Designing a minibinder against zinc finger MYM-type protein 6-like from Sipha flava

The site on this target mixes oily side chains with charged ones and with strand backbone that can accept and donate hydrogen bonds. A binder must cover the nonpolar surface without leaving polar groups buried and unpaired. The structures and binding outcomes described here all come from computation, and none has been measured.

The target, possibly one domain of the full protein: MLSLEVIRNIIKQIKENTFYAILLDETSDITVKEQISFCLRTVDKESLEIEEYFMGFYETPKTDSDTLFKIMKDILCRLELDFYNIRGQCFDGASNVSGIHKGLQARIKEIEPRA

The starting 66-residue binder: DIFEVFFLLFLFAPPGAQVNYFFTKEEIEEGKEYIKKLKKEDPDAKEEIKRKERIIKNAEEQLDNN

Predicted structure:
């Protein structure tokens, strides 16, 4: 598990780069608990180098689209990342994630209707 | 250029992964213009141009379906 200081520094770097993507990966291990790995990807504006940070695992009883959206929302709120600055979400798993796109678009319109 | 940042966010997405794009309509249209410029400046970069065109097309389709 990453320390709070390390997490804080990662988020500071993402905010300096402005835009980010979220990479979610569904995994089931031998214990049969559903886990979602969570990475953030950003790009340095000056060097154009890709920076990816593995943030951890989240246990969930479901991985349907609505649940994944709620998890993503919770993560972004806790990390204090601006929803308006997300540009992509990638999911490597069985569930259909089209509901995440619709839900996030609606949330962004609530925050920034002129967008 | 900001669009190189955007396109790099999607580089090396896992095969078979589902991708949601959160570009605005304005960003999609500006992305199309950026790609037209790249075609003029470097017409031999066919695979890179095709990848960028696919990203913009997919983002536009997702926006239209919502």
């Amino acid at each position: 598990m990453l320390s709070l200081e390390v997490i804080r520094n990662i988020i500071k770097q993402i905010k300096e780069n402005t835009f980010y993507a979220i990479l979610l990966d569904e995994t089931s291990d031998i214990t049969v608990k559903e886990q979602i790995s969570f990475c953030l990807r950003t790009v340095d504006k000056e060097s154009l180098e890709i920076e990816e940070y593995f943030m951890g695992f989240y246990e969930t009883p479901k991985t349907d689209s609505d649940t994944l959206f709620k998890i993503m929302k919770d993560i972004l709120c806790r990390l204090e990342l601006d929803f308006y600055n997300i540009r992509g979400q990638c999911f490597d798993g069985a569930s259909n994630v089209s509901g995440i796109h619709k839900g996030l678009q609606a949330r962004i319109k609530e925050i920034e209707p002129r967008a | 250029d900001i669009f190189e940042v955007f396109f790099l966010l999607f580089l090396f997405a896992p095969p078979g992964a589902q991708v949601n794009y959160f570009f605005t309509k304005e960003e999609i249209e500006e992305g199309k213009e950026y790609i037209k410029k790249l075609k003029k400046e470097d017409p031999d970069a066919k695979e890179e141009i095709k990848r960028k065109e696919r990203i913009i097309k997919n983002a536009e389709e997702q926006l239209d379906n919502n």

The binder's first helix lies against target F19, V43, L48 and I50. A short binder strand and the following loop pair with the backbone of target F91, Q89 and R87. Each step makes one or more replacements in the best design so far and is compared with that design.

Step 1. The replacement is Y to M at position 21, a binder strand residue whose backbone hydrogen-bonds to target H101. Predicted binding is reduced, and the starting design is kept. M21 makes the same backbone bond, so the contacts do not explain the decline.

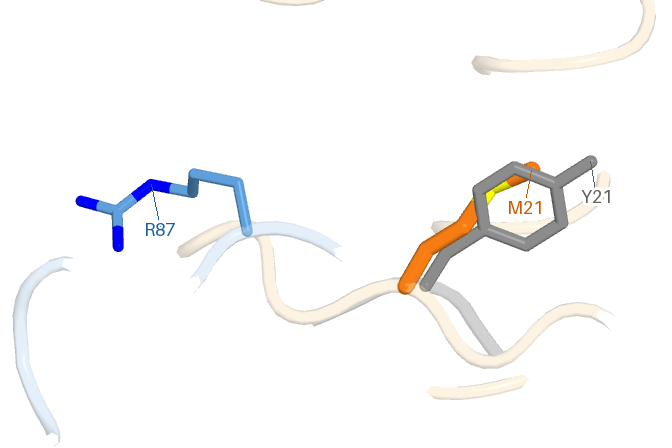
Y to M at position 21 is shown with target R87, with the old side chain gray, the new one orange and target residues blue. These views use one predicted model apiece and draw its polar contacts as dashes; the text goes by what most predictions agree on, which may be fewer bonds.

Step 2. Three replacements come together: I to D at position 2, G to S at position 16 and E to K at position 26. Binder I2 rests on target F19, while G16 and E26 have no steady target contact. The variant is predicted to bind far worse, with no reliable placement on the target. Aspartate is a poor partner for an aromatic face, but any of the three could be responsible.

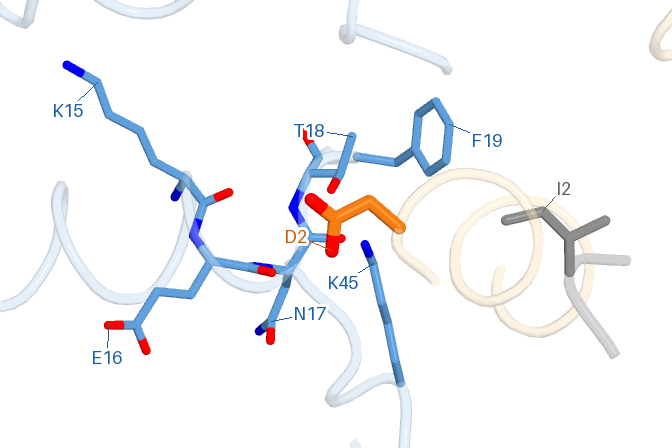
I to D at position 2 is shown with target residues including N17, T18, F19 and K45.

Step 3. The binder takes V to A at position 5, L to I at position 8 and Q to R at position 18. V5 touches target V43, and L8 touches V43, L48 and I50. Q18 pairs with target F91 through its backbone and also contacts S95, N96 and V97. Predicted binding is greatly reduced, and the complex becomes uncertain. Lost helix packing or an ill-fitting arginine could each account for this.

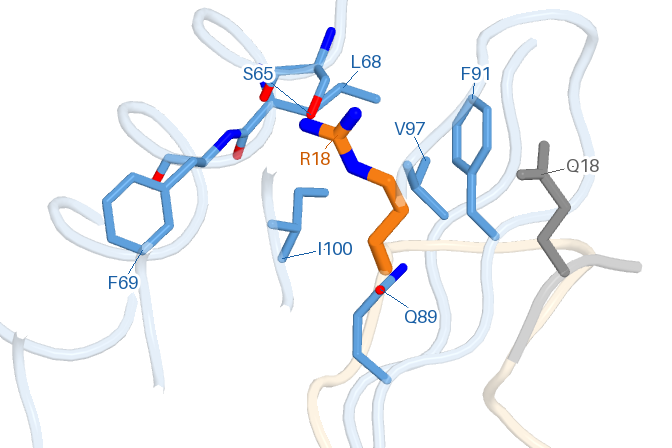
Q to R at position 18 is shown with target residues including F69, Q89, F91 and V97.

Step 4. Next come L to M at position 8, V to F at position 19 and F to L at position 22. Binder L8 covers the patch around target L48, V19 grazes Q89 and C90, and F22 lies against I86 through Q89, H101 and L104. The set is predicted to be severely damaging and gives no dependable binding mode. Leucine may not fill the space left by the ring, although its effect is not isolated.

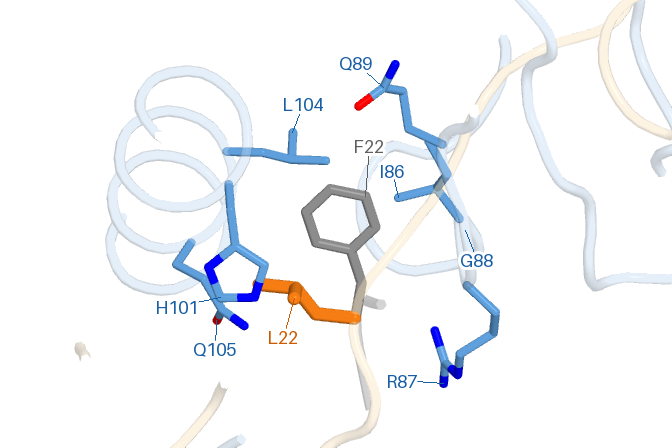
F to L at position 22 is shown with target I86 through Q89, H101, L104 and Q105.

Step 5. The binder's last residue changes, N to L at position 66. The asparagine hydrogen-bonds to target H101 and leans on H101 and K102. This variant is predicted to bind much worse and cannot be placed with confidence. Leucine's side chain cannot hydrogen-bond, so it probably suits these polar neighbors less well.

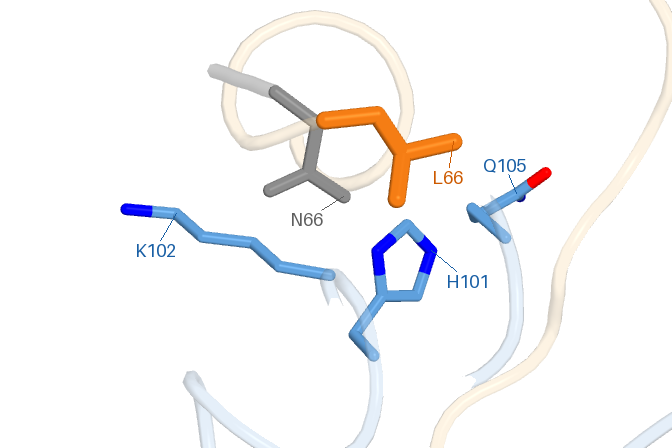
N to L at position 66 is shown with target H101, K102 and Q105.

Step 6. The replacement is A to I at position 13, in the binder loop after the first helix, where alanine has no steady target contact. Predicted binding is improved, and this becomes the best design so far. I13 reaches target C90, binder V19 settles against the same cysteine, and F22 gains target Q105, while L8 loses a backbone hydrogen bond to target R41. The larger side chain probably helps by covering the fairly nonpolar cysteine, which alanine is too short to reach.

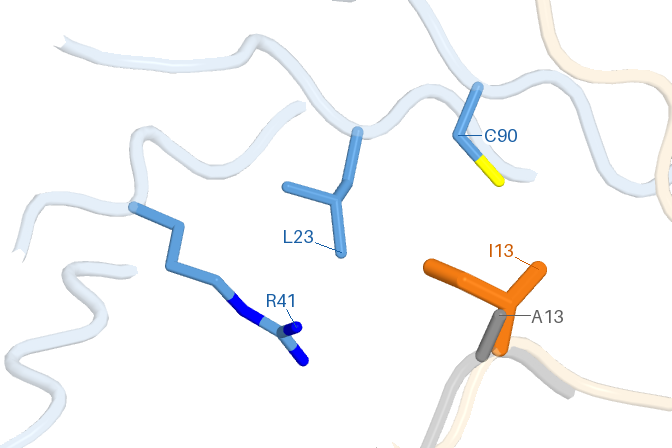
A to I at position 13 is shown with target L23, R41 and C90.

Step 7. This step combines L to Q at position 9, F to D at position 22 and N to D at position 65. Binder L9 fits among target Y20, R41, T42 and V43, F22 spans I86 through Q89, L104 and Q105, and N65 has no steady partner. Predicted binding is sharply reduced, with no trustworthy complex. Placing polar groups at two well-packed hydrophobic positions is a plausible cause, since burying them means stripping away water.

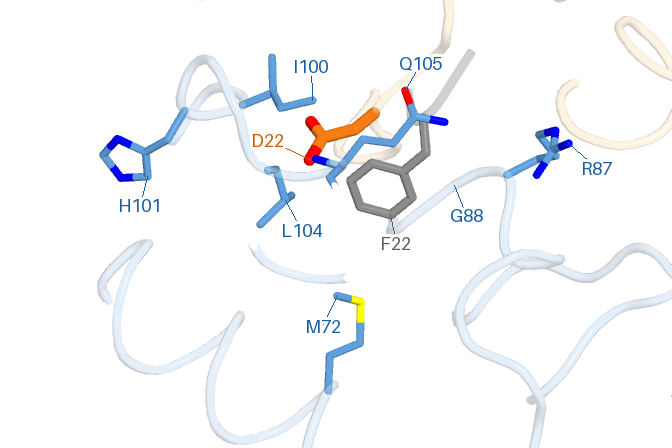
F to D at position 22 is shown with target residues including M72, R87, G88 and L104.

Step 8. G to S at position 16 is now made alone, at a binder loop residue that only brushes target D92. It is predicted to be highly damaging, leaving the binder's placement unresolved. The contacts offer no explanation, though glycine allows backbone angles that serine may not easily adopt in this version of the binder.

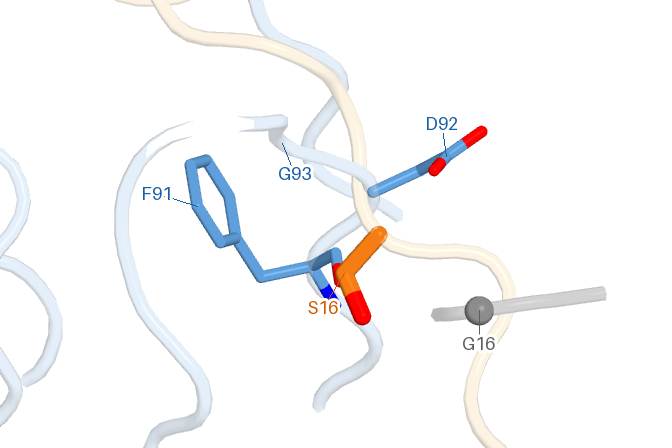
G to S at position 16 is shown with target F91, D92 and G93.

Step 9. The replacement is Q to Y at position 18. This binder glutamine pairs with the backbone of target F91 and rests against V97. The variant is predicted to bind far worse, and no convincing complex emerges. Tyrosine, like the arginine tried earlier, is larger than glutamine and may crowd the strand pairing.

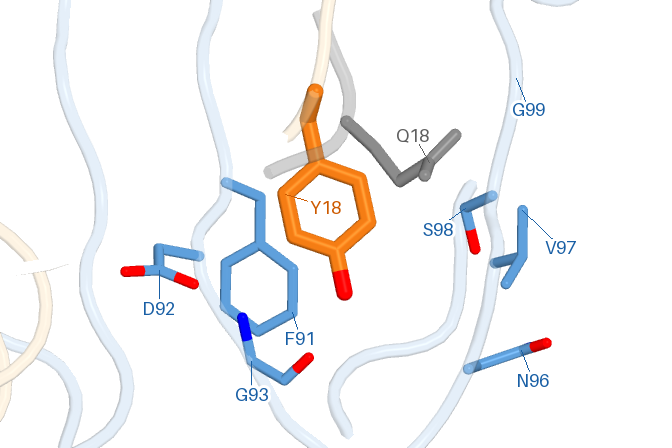
Q to Y at position 18 is shown with target residues including F91, N96 and V97.

Step 10. In the binder's first helix, F to I at position 6 exchanges a ring that lies on target F19 and R87. Predicted binding is essentially unchanged, and the replacement is not carried forward. I6 hardly reaches either residue, and the binder shifts. Its L9 now meets target F19, F10 meets R87 and F12 meets I108, while Q18 leaves V97 and F22 leaves Q105. Neighboring side chains appear to make up for the missing ring.

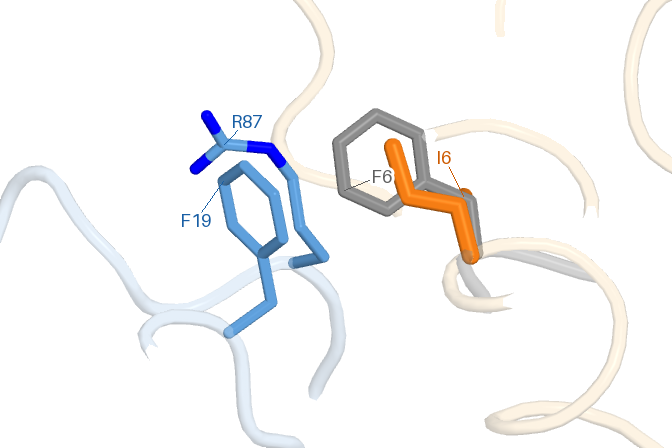
F to I at position 6 is shown with target F19 and R87.

Step 11. Adjacent binder residues change together: Y to R at position 21, F to Y at position 22 and F to M at position 23. Y21 skims target R87, F23 presses against it, and F22 covers the stretch from I86 to Q89. Predicted binding is greatly reduced, with no settled orientation. The new arginine may repel target R87, or the hydroxyl at position 22 may lack a partner, but these effects cannot be separated.

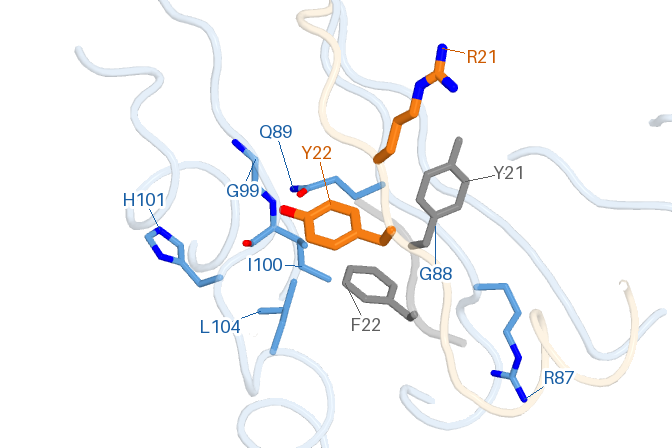
F to Y at position 22 and Y to R at position 21 are shown with target residues including R87, Q89, H101 and L104.

Step 12. The replacements are F to W at position 3, V to I at position 5 and G to S at position 16. Binder F3 has no steady target contact, V5 touches target V43 and K45, and G16 brushes D92. The combination is predicted to be advantageous, and all three are carried into the best design so far. W3 still has no steady partner, I5 keeps the valine's contacts, and S16 hydrogen-bonds to target D92. Binder F10 gains target R87 and C90, and F22 gains F69, while E4 leaves L48, Q18 leaves V97 and F22 leaves Q105. Since S16 alone is predicted to be damaging, its bond apparently depends on one or both helix replacements, and no single change can take the credit.

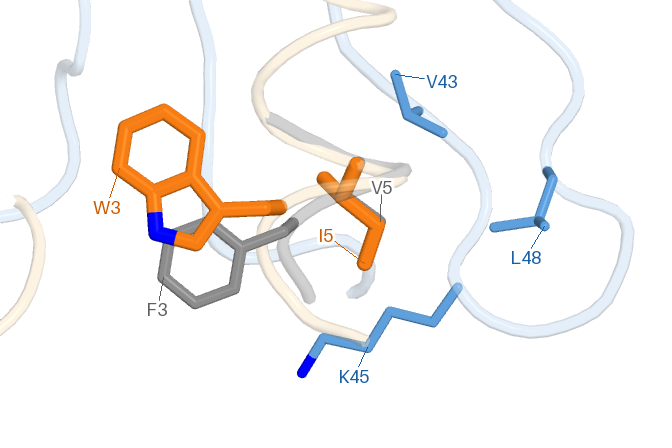
V to I at position 5 and F to W at position 3 are shown with target V43, K45 and L48.

Step 13. The replacement is P to S at position 14, where the binder's proline rests on target D92. Predicted binding is much reduced, and the model finds no reliable fit. Proline restricts the backbone, so it may hold this loop in a shape that presents I13 and S16 to the target.

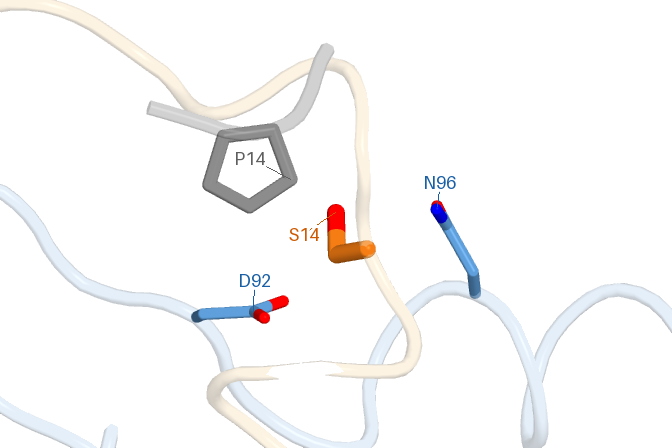
P to S at position 14 is shown with target D92 and N96.

Step 14. E to K at position 26 is made alone, at a residue in the binder's second helix with no steady target contact. The variant is predicted to bind far worse, its position on the target left in doubt. No direct contact explains this. The reversed charge might disturb the binder's fold or be unfavorable near target R87.

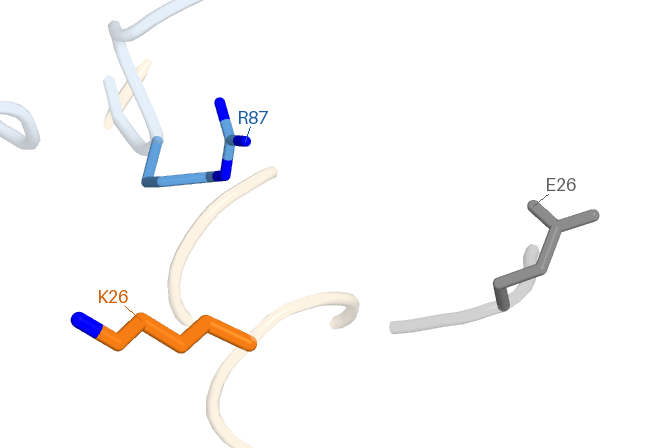
E to K at position 26 is shown with target R87.

Step 15. The binder receives I to V at position 2, I to Q at position 13 and F to L at position 23. The old residues contact target F19, C90 and R87, respectively. Together the changes are predicted to be severely damaging, and no credible complex forms. A polar glutamine beside C90 could undo the earlier gain, though the smaller side chains at the other positions may also contribute.

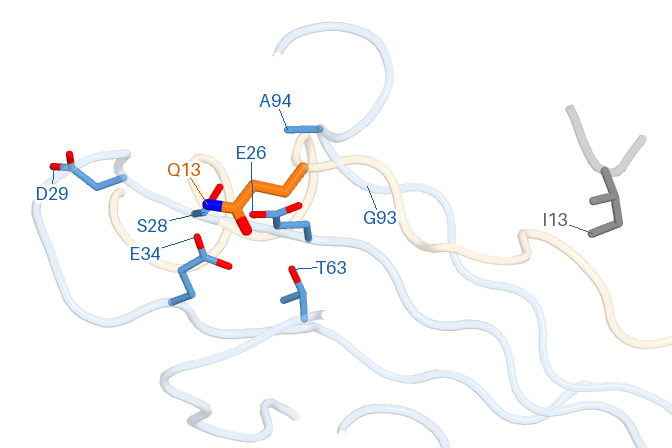
I to Q at position 13 is shown with target residues including E26, D29, G93 and A94.

Step 16. The replacements are L to T at position 8, F to W at position 22 and E to Y at position 27. Binder L8 covers target V43, L48 and I50, with its backbone again bonded to R41. F22 sits among target F69, M72 and I86 through Q89, and E27 forms a salt bridge with R87. Predicted binding is sharply reduced, with no dependable placement. Reduced hydrophobic cover, an oversized ring and the loss of a charge pair are all possible causes.

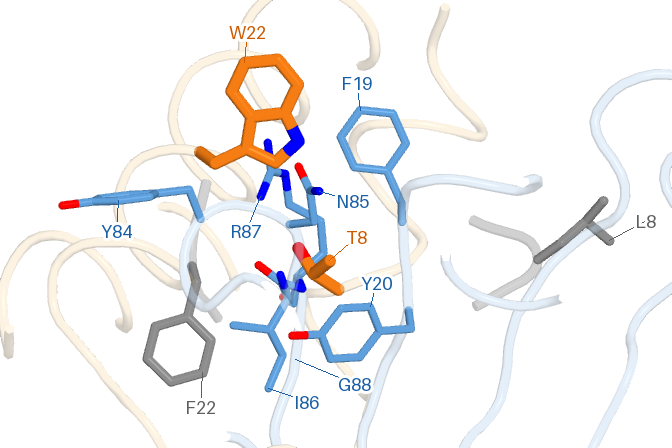
F to W at position 22 and L to T at position 8 are shown with target residues including F19, Y20, I86 and R87.

The best design overall comes from step 12 and carries W3, I5, I13 and S16. It is predicted to bind far better than the starting design, and its interface is modelled with confidence.

The final sequence: DIWEIFFLLFLFIPPSAQVNYFFTKEEIEEGKEYIKKLKKEDPDAKEEIKRKERIIKNAEEQLDNN

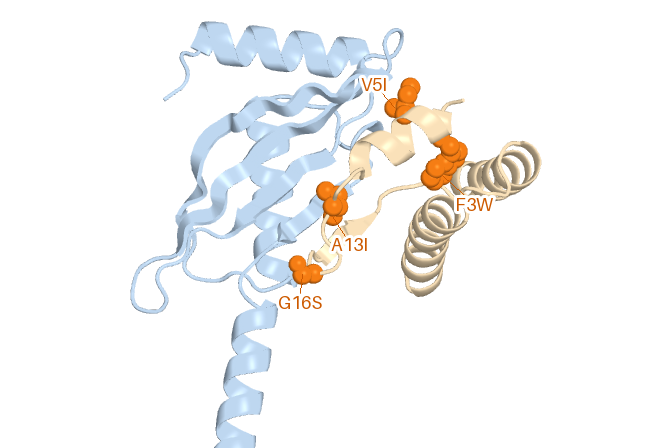
The final complex is shown with the target pale blue, the binder pale orange and the side chains that differ from the start as orange spheres.

The predictions favor a hydrophobic helix face, with binder I2 on target F19 and I5, L8, L9 and L11 over the patch around V43 and I50. Position 6 tolerates either phenylalanine or isoleucine. Target C90 favors nonpolar cover, with isoleucine preferred to alanine at binder position 13 and F10 and V19 alongside. Near target D92, the predictions favor keeping binder P14, and they support S16 only in the company of W3 and I5.

Polar recognition rests on backbone bonds from the binder to target R41, and from binder Q18, N20 and F22 to target F91, Q89 and R87. The F22 ring reaches target F69 and M72, while binder F23 and the acidic E27 engage R87. Every variant that alters binder L8 or F22 is predicted to bind far worse, although each also carries other replacements. On the evidence of single changes, the predictions argue against tyrosine at binder position 18, methionine at 21, serine at 14, lysine at 26 and leucine at 66.